Biochemist: The target is the iron-sulfur cluster assembly protein CyaY from Pseudomonadota: MEESAFNALAETELDRIEAALEACGAEMDIEPKPGGILELEFENGSKVIINRHSAAREIWVAARSGGFHFRPEGGGWVAGRDGTELYALLTRVVSEQSGESVVVKPVSG

The starting binder is a nanobody, numbered sequentially along its chain, as is the target: QLQLVESGGGLVQAGGSMRLSCAASRNTLNMIVGWHRQAPGKQRELVAKIRKTETDYADSVKGRFTISRDNTKNTVYLQMNSLKVEDTAVYYCAAERRIKKDVYWGQGTQVTVSS

In silico complex, binder last:
Amino acid sequence: MEESAFNALAETELDRIEAALEACGAEMDIEPKPGGILELEFENGSKVIINRHSAAREIWVAARSGGFHFRPEGGGWVAGRDGTELYALLTRVVSEQSGESVVVKPVSG
Amino acid sequence: QLQLVESGGGLVQAGGSMRLSCAASRNTLNMIVGWHRQAPGKQRELVAKIRKTETDYADSVKGRFTISRDNTKNTVYLQMNSLKVEDTAVYYCAAERRIKKDVYWGQGTQVTVSS
């Protein structure tokens, strides 16, 4: 995949992630930053960093529980290590770090 | 980062109604959004705030003012009914981050209530 095509795909997905995070209802600050970065901050002081990694052709999620790398696959985003789907991982880390049971899912735009 | 733009202010007779709008440049669902006002010679005071579905009002405006939001437009409204001369002020929109507590402010809109 060409880098410019990846960047467009990833930026579209980061917009979808931001909307999904806003809609899930968890108590957190959501901060979009330049360069394809979303930073989440929770009441306990922990963070989740979601960023586009163009050279790797991946979306990276750095959470308290670890780092997760997702590649575009079959119209979705999956972790190469174990096939975990991106929104399933986001649901898990946001629920853990917010202390709330929430679901992070794509919203129709 | 976050921009807030107020509109809807102006001149109104006592007893009248007016609706203020606060348009945000991005989603504020996870923030506390509120209206504050500052009358001449007075300190800025909270008028109303909304977080998710919870609302809170200053005693001086309860029953007369209603805060609401339209999430499809990233806009928060203040409906002001039964206006009094003492409601005359510059009205500011504010959005407070839930965790960091820092506050983004709009430029303000003048509301003048004439007798």

Structural biologist: All structures and binding effects here are computed predictions, not measurements.

Biochemist: Consider Leu29→Phe/Asn30→Ser/Asp102→Glu. In CDR1, Leu29 rests on target Glu22 and Asn30 grazes the nearby surface; Asp102 in CDR3 has no steady contact. Does this raise, lower, or preserve predicted binding?

Structural biologist: It lowers it. Ser30 gains a backbone hydrogen bond to Glu22, but Phe29 hardly reaches that residue. Target Glu31 trades salt bridges with binder Arg26 and Arg97 for one with Lys100. No single edit can be blamed, and the start remains the parent sequence.

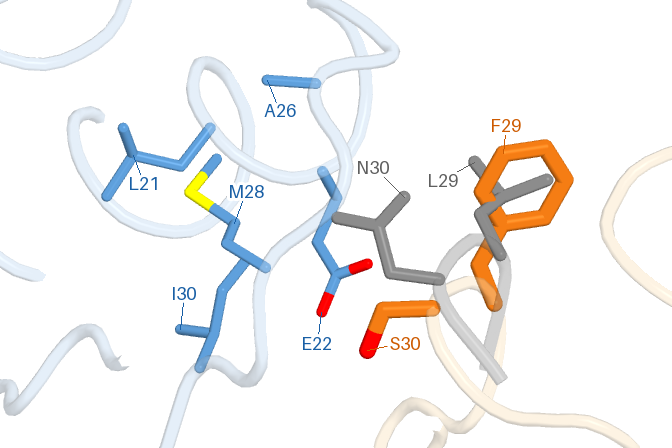
Asn30→Ser/Leu29→Phe, with old side chains gray, new ones orange, and target residues including Glu22 and Ile30 blue. Here and below, any dashes link polar atoms that lie close in one sampled model; some don't hold up in repeat predictions, and the text doesn't count them.

Biochemist: Binder Asn27 lies against target Glu22, and Arg51 in CDR2 bridges to target Glu27. True or false: Asn27→Arg/Arg51→Pro costs predicted binding.

Structural biologist: False; predicted binding improves, and this becomes the parent sequence. Arg27 forms salt bridges with Asp15, Glu18 and Glu22 on the target's helix, while Pro51 has no steady contact. A long, positive side chain probably suits this acidic cluster enough to outweigh the lost bridge.

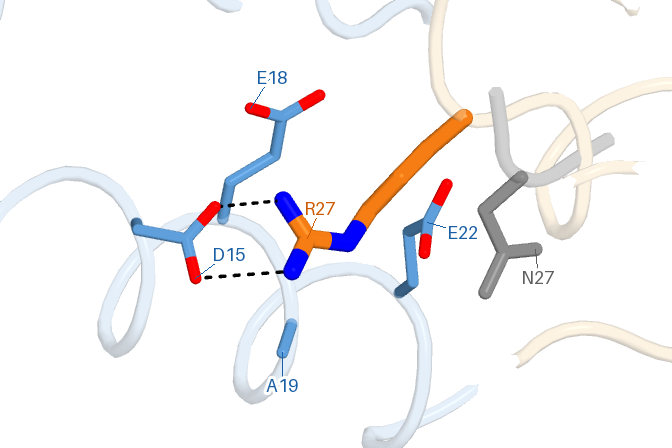
Asn27→Arg beside target Asp15, Glu18, Ala19 and Glu22.

Biochemist: Arg27 holds that cluster, and Arg98 in CDR3 bridges to target Glu27. Does Arg27→His/Arg98→His reduce modelled affinity?

Structural biologist: Yes, sharply. The histidines touch target Glu22 and Glu27 without forming salt bridges. Being shorter and mostly neutral, histidine is probably a poor substitute.

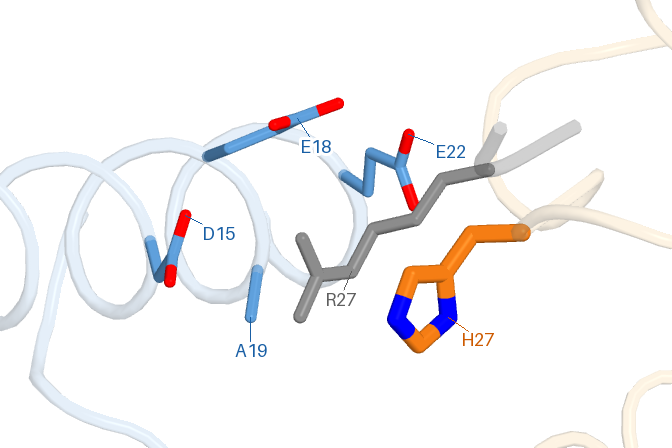
Arg27→His beside target Asp15, Glu18 and Glu22.

Biochemist: Consider Leu29→Phe/Arg98→Ala. In the parent sequence, Leu29 has a backbone hydrogen bond to target Glu22, and Arg98 pairs with target Glu27. Does predicted binding rise, fall, or hold?

Structural biologist: It falls. Phe29 touches Glu22 without that bond, and Ala98 loses the salt bridge but keeps a backbone bond to target Asp29. Either the looser CDR1 contact or the much shorter side chain could contribute.

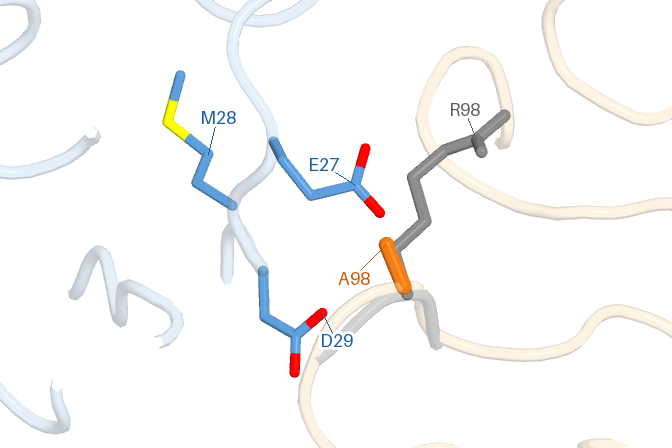
Arg98→Ala beside target Glu27, Met28 and Asp29.

Biochemist: Binder Arg26 bridges to target Glu31 and leans on Pro32, while Arg27 holds the acidic helix. True or false: Arg26→Phe/Arg27→Tyr costs predicted binding.

Structural biologist: True, a great deal. Phe26 still meets Pro32, but Tyr27 only brushes the helix. Both positions lose their salt bridges, suggesting that aromatic bulk cannot replace charge here.

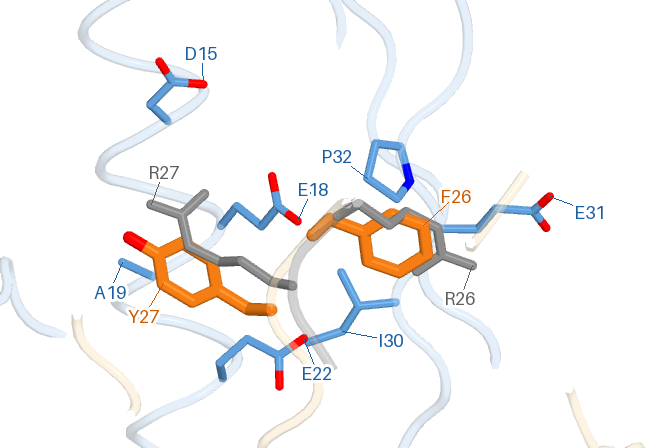
Arg26→Phe/Arg27→Tyr beside target Glu18, Glu22, Glu31 and Pro32.

Biochemist: Binder Leu29 bonds to target Glu22, Arg97 bridges to target Glu31, and Ile99 nestles against target Met28, Phe42 and their neighbours. Does Leu29→Asn/Arg97→Gln/Ile99→Leu reduce computed affinity?

Structural biologist: Yes, greatly. Leu99 keeps most of the packing, but Asn29 loses the backbone bond and Gln97 the bridge. Binder Arg26 and Arg27 also lose bridges, to Glu31 and Glu18 respectively, so the damage may be cumulative.

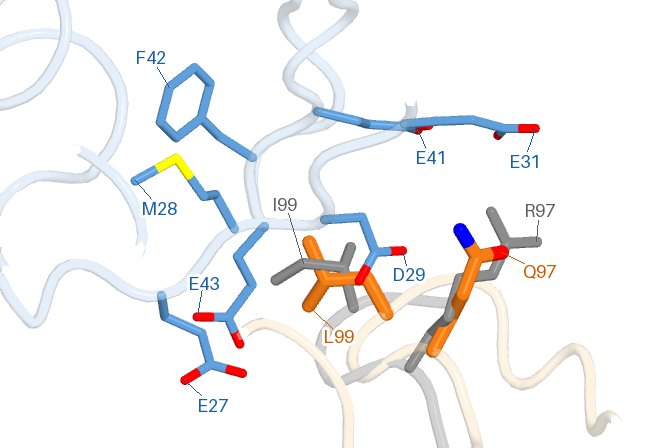
Arg97→Gln/Ile99→Leu beside target Met28, Asp29, Glu31 and Phe42.

Biochemist: Consider Arg26→Glu/Thr28→Ala/Ile99→Leu. Arg26 pairs with target Glu31, Thr28 grazes target Glu22, and Ile99 sits against target Met28 and Phe42. Is predicted binding raised, lowered, or preserved?

Structural biologist: Lowered substantially. Glu26 and Ala28 have no steady contacts, and binder Arg97 also loses Glu31. Charge repulsion is plausible, though Leu99, present in the previous trial too, may contribute despite similar packing.

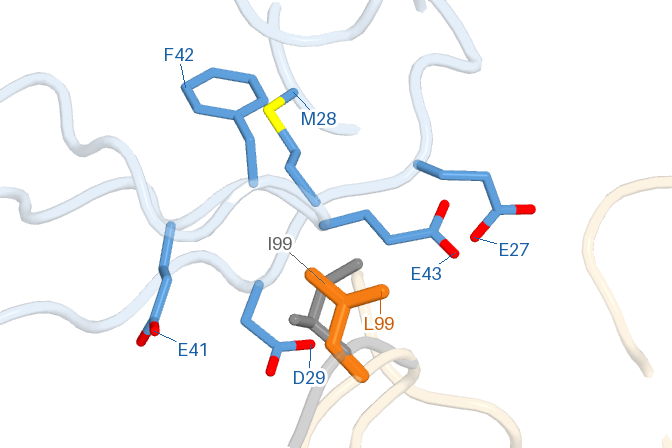
Ile99→Leu beside target Met28, Asp29, Phe42 and Glu43.

Biochemist: Binder Arg27 bridges to the acidic helix, and Arg97 to target Glu31. True or false: Arg27→Glu/Arg97→Lys costs predicted binding.

Structural biologist: True, and heavily. Lys97 keeps the arginine's contacts, whereas the binder's new Glu27 merely lies against target Glu22. Placing an acid among acids is the likely cause.

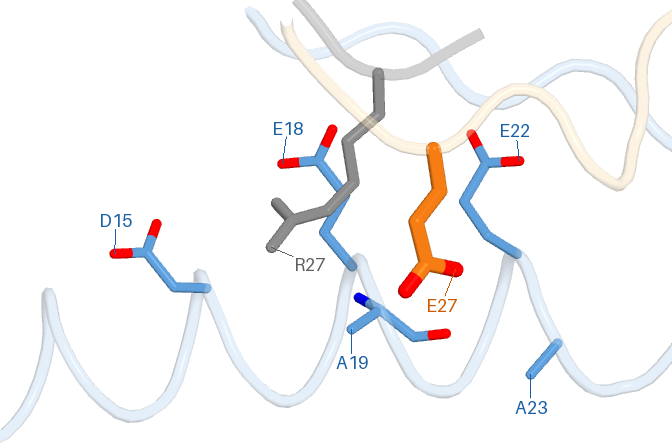
Arg27→Glu beside target Asp15, Glu18 and Glu22.

Biochemist: Binder Leu29 contacts target Glu22, and Arg98 bridges to target Glu27. Does Leu29→Met/Arg98→Gln reduce expected affinity?

Structural biologist: No, it stays about level, and the parent sequence is kept. Both backbone bonds survive, Met29 adds contact with target Ala23, and Gln98 rests on Glu27. Salt bridges disappear at binder positions 98 and 52, and between Arg27 and target Glu18. Perhaps these are dispensable, or the new packing compensates.

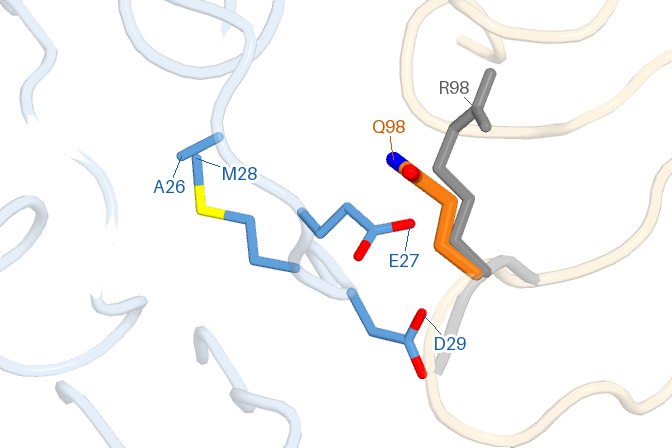
Arg98→Gln beside target Glu27, Met28 and Asp29.

Biochemist: Consider Thr28→Pro/Leu29→Phe/Asn30→Tyr. Thr28 skims target Glu22, Leu29 bonds to it, and Asn30 touches target Ile30. Does this raise, lower, or preserve predicted binding?

Structural biologist: It raises it, giving a new parent sequence. Tyr30 lies against target Asp29 and Ile30 and hydrogen-bonds to the latter's backbone. Pro28 and Phe29 keep the earlier contacts. Binder Lys52 gains a bridge to target Glu100, while Arg26 loses its own. Tyrosine's fit against the strand may explain the gain, and proline may stiffen the loop, but neither is tested alone.

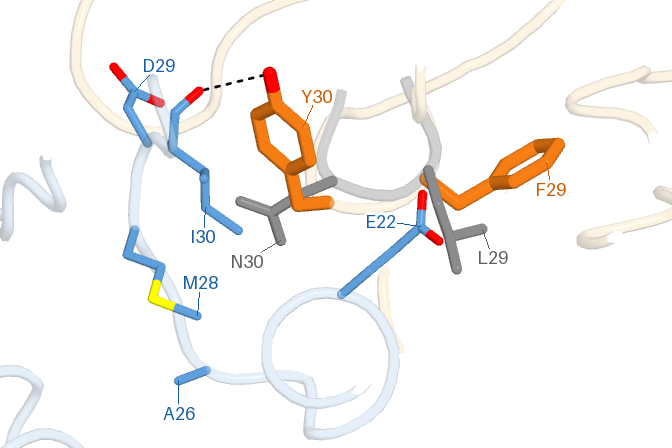
Leu29→Phe/Asn30→Tyr beside target Glu22, Asp29 and Ile30.

Biochemist: Phe29 meets target Glu22, Tyr30 holds that strand, and Lys52 bridges to target Glu27 and Glu100. Does Phe29→Asn/Tyr30→Met/Lys52→Arg reduce modelled affinity?

Structural biologist: Yes, it does. Asn29 hydrogen-bonds to target Glu18 instead of Glu22, Met30 lacks tyrosine's hydrogen bond, and Arg52 misses Glu100. These losses apparently outweigh a new bridge from binder Arg69 to Glu22.

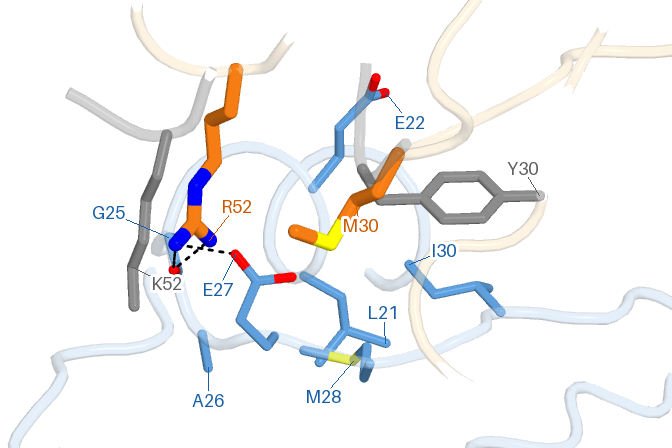
Tyr30→Met/Lys52→Arg beside target Glu22, Gly25, Glu27 and Ile30.

Biochemist: Binder Phe29 rests on target Glu22, while Tyr30 and Arg97 both touch target Asp29. True or false: Phe29→Asp/Tyr30→Trp/Arg97→His costs predicted binding.

Structural biologist: True, by a wide margin. The binder cannot be placed reliably, so contacts offer no explanation. An added acid and an oversized ring are possible causes.

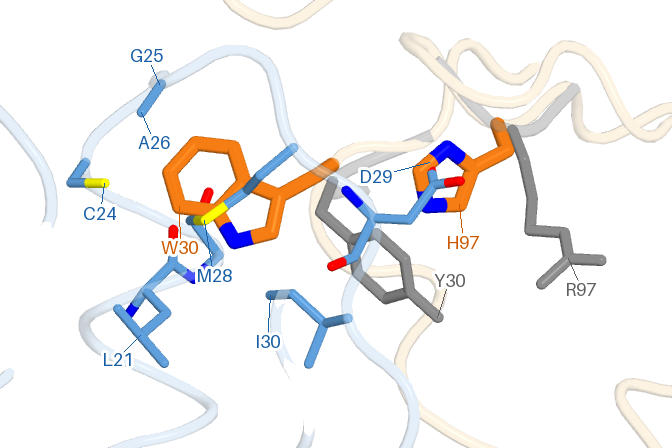
Tyr30→Trp/Arg97→His laid onto the parent sequence's pose, near target Glu22, Asp29 and Ile30.

Biochemist: Consider Arg27→Asp/Phe29→Glu/Arg98→Asn. Arg27 and Phe29 contact the target's helix, and Arg98 pairs with target Glu27. Does predicted binding rise, fall, or hold?

Structural biologist: It falls steeply, and no dependable binding geometry emerges. Removing two positive charges and adding two negative ones probably repels this acidic surface.

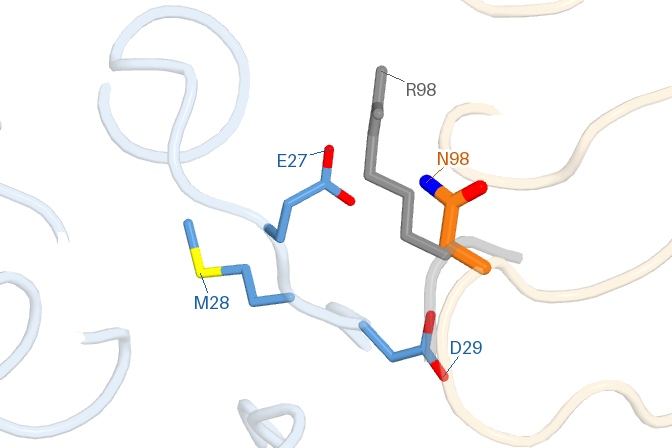
Arg98→Asn with target Glu27, Met28 and Asp29.

Biochemist: Binder Phe29 lies on target Glu22, Tyr30 on target Ile30, and Ile99 on target Met28 and Phe42. True or false: Phe29→Lys/Tyr30→Leu/Ile99→Arg costs predicted binding.

Structural biologist: True, severely, and the new contacts are too uncertain to read. Extra positive charge seems insufficient; arginine may fit poorly on the partly hydrophobic patch that Ile99 covers.

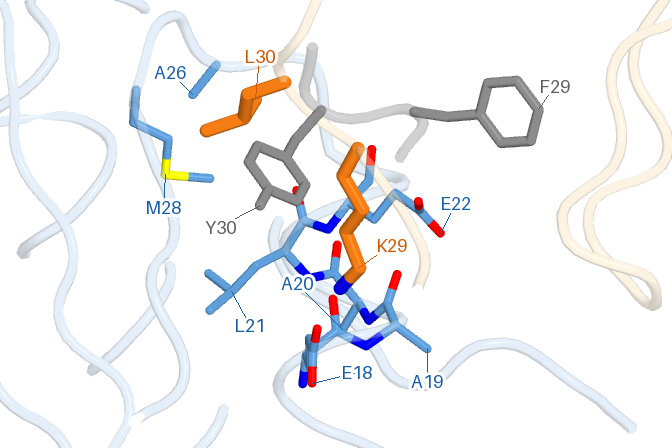
Phe29→Lys/Tyr30→Leu laid onto the parent sequence's pose, near target Glu18, Glu22 and Met28.

Biochemist: Binder Arg26 now only grazes target Ile30 and Pro32, Tyr30 bonds to the strand, and Lys100 bridges to target Glu41. Does Arg26→Asp/Tyr30→Ile/Lys100→Glu reduce computed affinity?

Structural biologist: Yes, drastically. Without a trustworthy model of the complex, I can only infer that the new acids are repelled and that isoleucine cannot replace tyrosine's hydrogen bond.

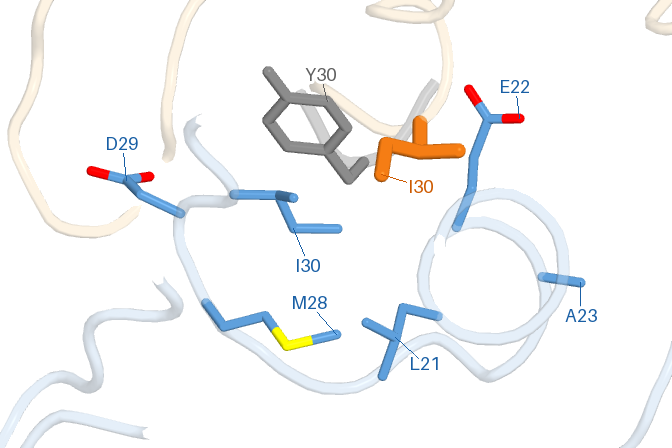
Tyr30→Ile laid onto the parent sequence's pose, near target Met28, Asp29 and Ile30.

Biochemist: Consider Phe29→Tyr/Tyr30→Met/Lys100→Arg. The old residues bond to target Glu22, Ile30 and Glu41, respectively. Is predicted binding raised, lowered, or preserved?

Structural biologist: Lowered greatly. Tyr29 touches target Glu18 and Glu22, and Met30 takes over the backbone bond to Glu22 but makes none to Ile30. Arg100 loses the Glu41 bridge, and binder Arg27 loses its helix packing. Shape seems to matter even when charge is conserved.

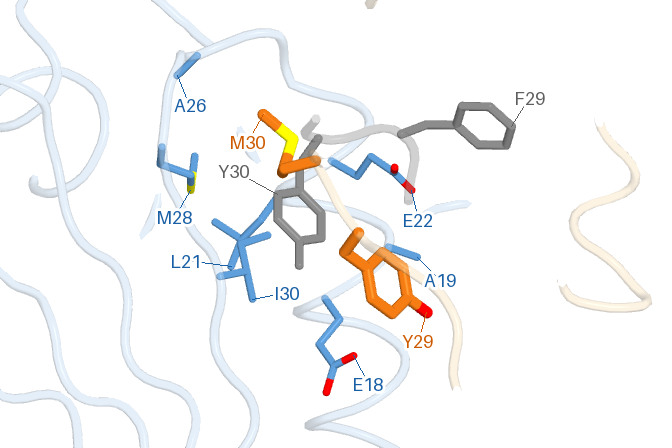
Phe29→Tyr/Tyr30→Met beside target Glu18, Glu22, Met28 and Ile30.

Biochemist: Which design comes out best?

Structural biologist: The one carrying Asn27→Arg/Thr28→Pro/Leu29→Phe/Asn30→Tyr/Arg51→Pro, with a confidently modelled interface and far better predicted binding than the start: QLQLVESGGGLVQAGGSMRLSCAASRRPFYMIVGWHRQAPGKQRELVAKIPKTETDYADSVKGRFTISRDNTKNTVYLQMNSLKVEDTAVYYCAAERRIKKDVYWGQGTQVTVSS

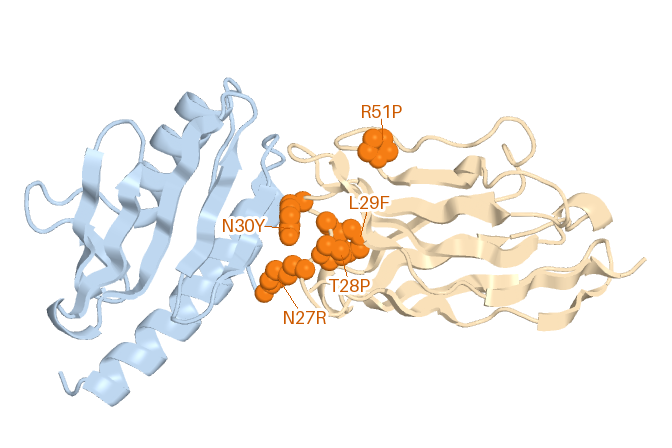
The final complex, with the target pale blue, the binder pale orange, and side chains that differ from the start as orange spheres.

Biochemist: What does this target want from a binder?

Structural biologist: The predictions favor well-placed positive charges around close packing. In CDR1, that means Arg27 against target Asp15 and Glu22, a hydrophobic residue at 29 keeping the backbone bond to Glu22, and Tyr30 against the target's strand. In CDR2, Lys52 reaches target Glu27 and Glu100.

In CDR3, binder residues 98 to 100 make backbone hydrogen bonds to target Asp29, with Arg97 resting alongside. Ile99 covers target Met28 and Phe42, and Lys100 pairs with target Glu41. Arg98 pairs with target Glu27, although glutamine is tolerated there alongside Met29.

The predictions disfavor adding acids to these loops, replacing Arg27 or Tyr30, and assuming that similar side chains are interchangeable at 99 and 100. Since every trial combines edits, each single-position preference remains an inference.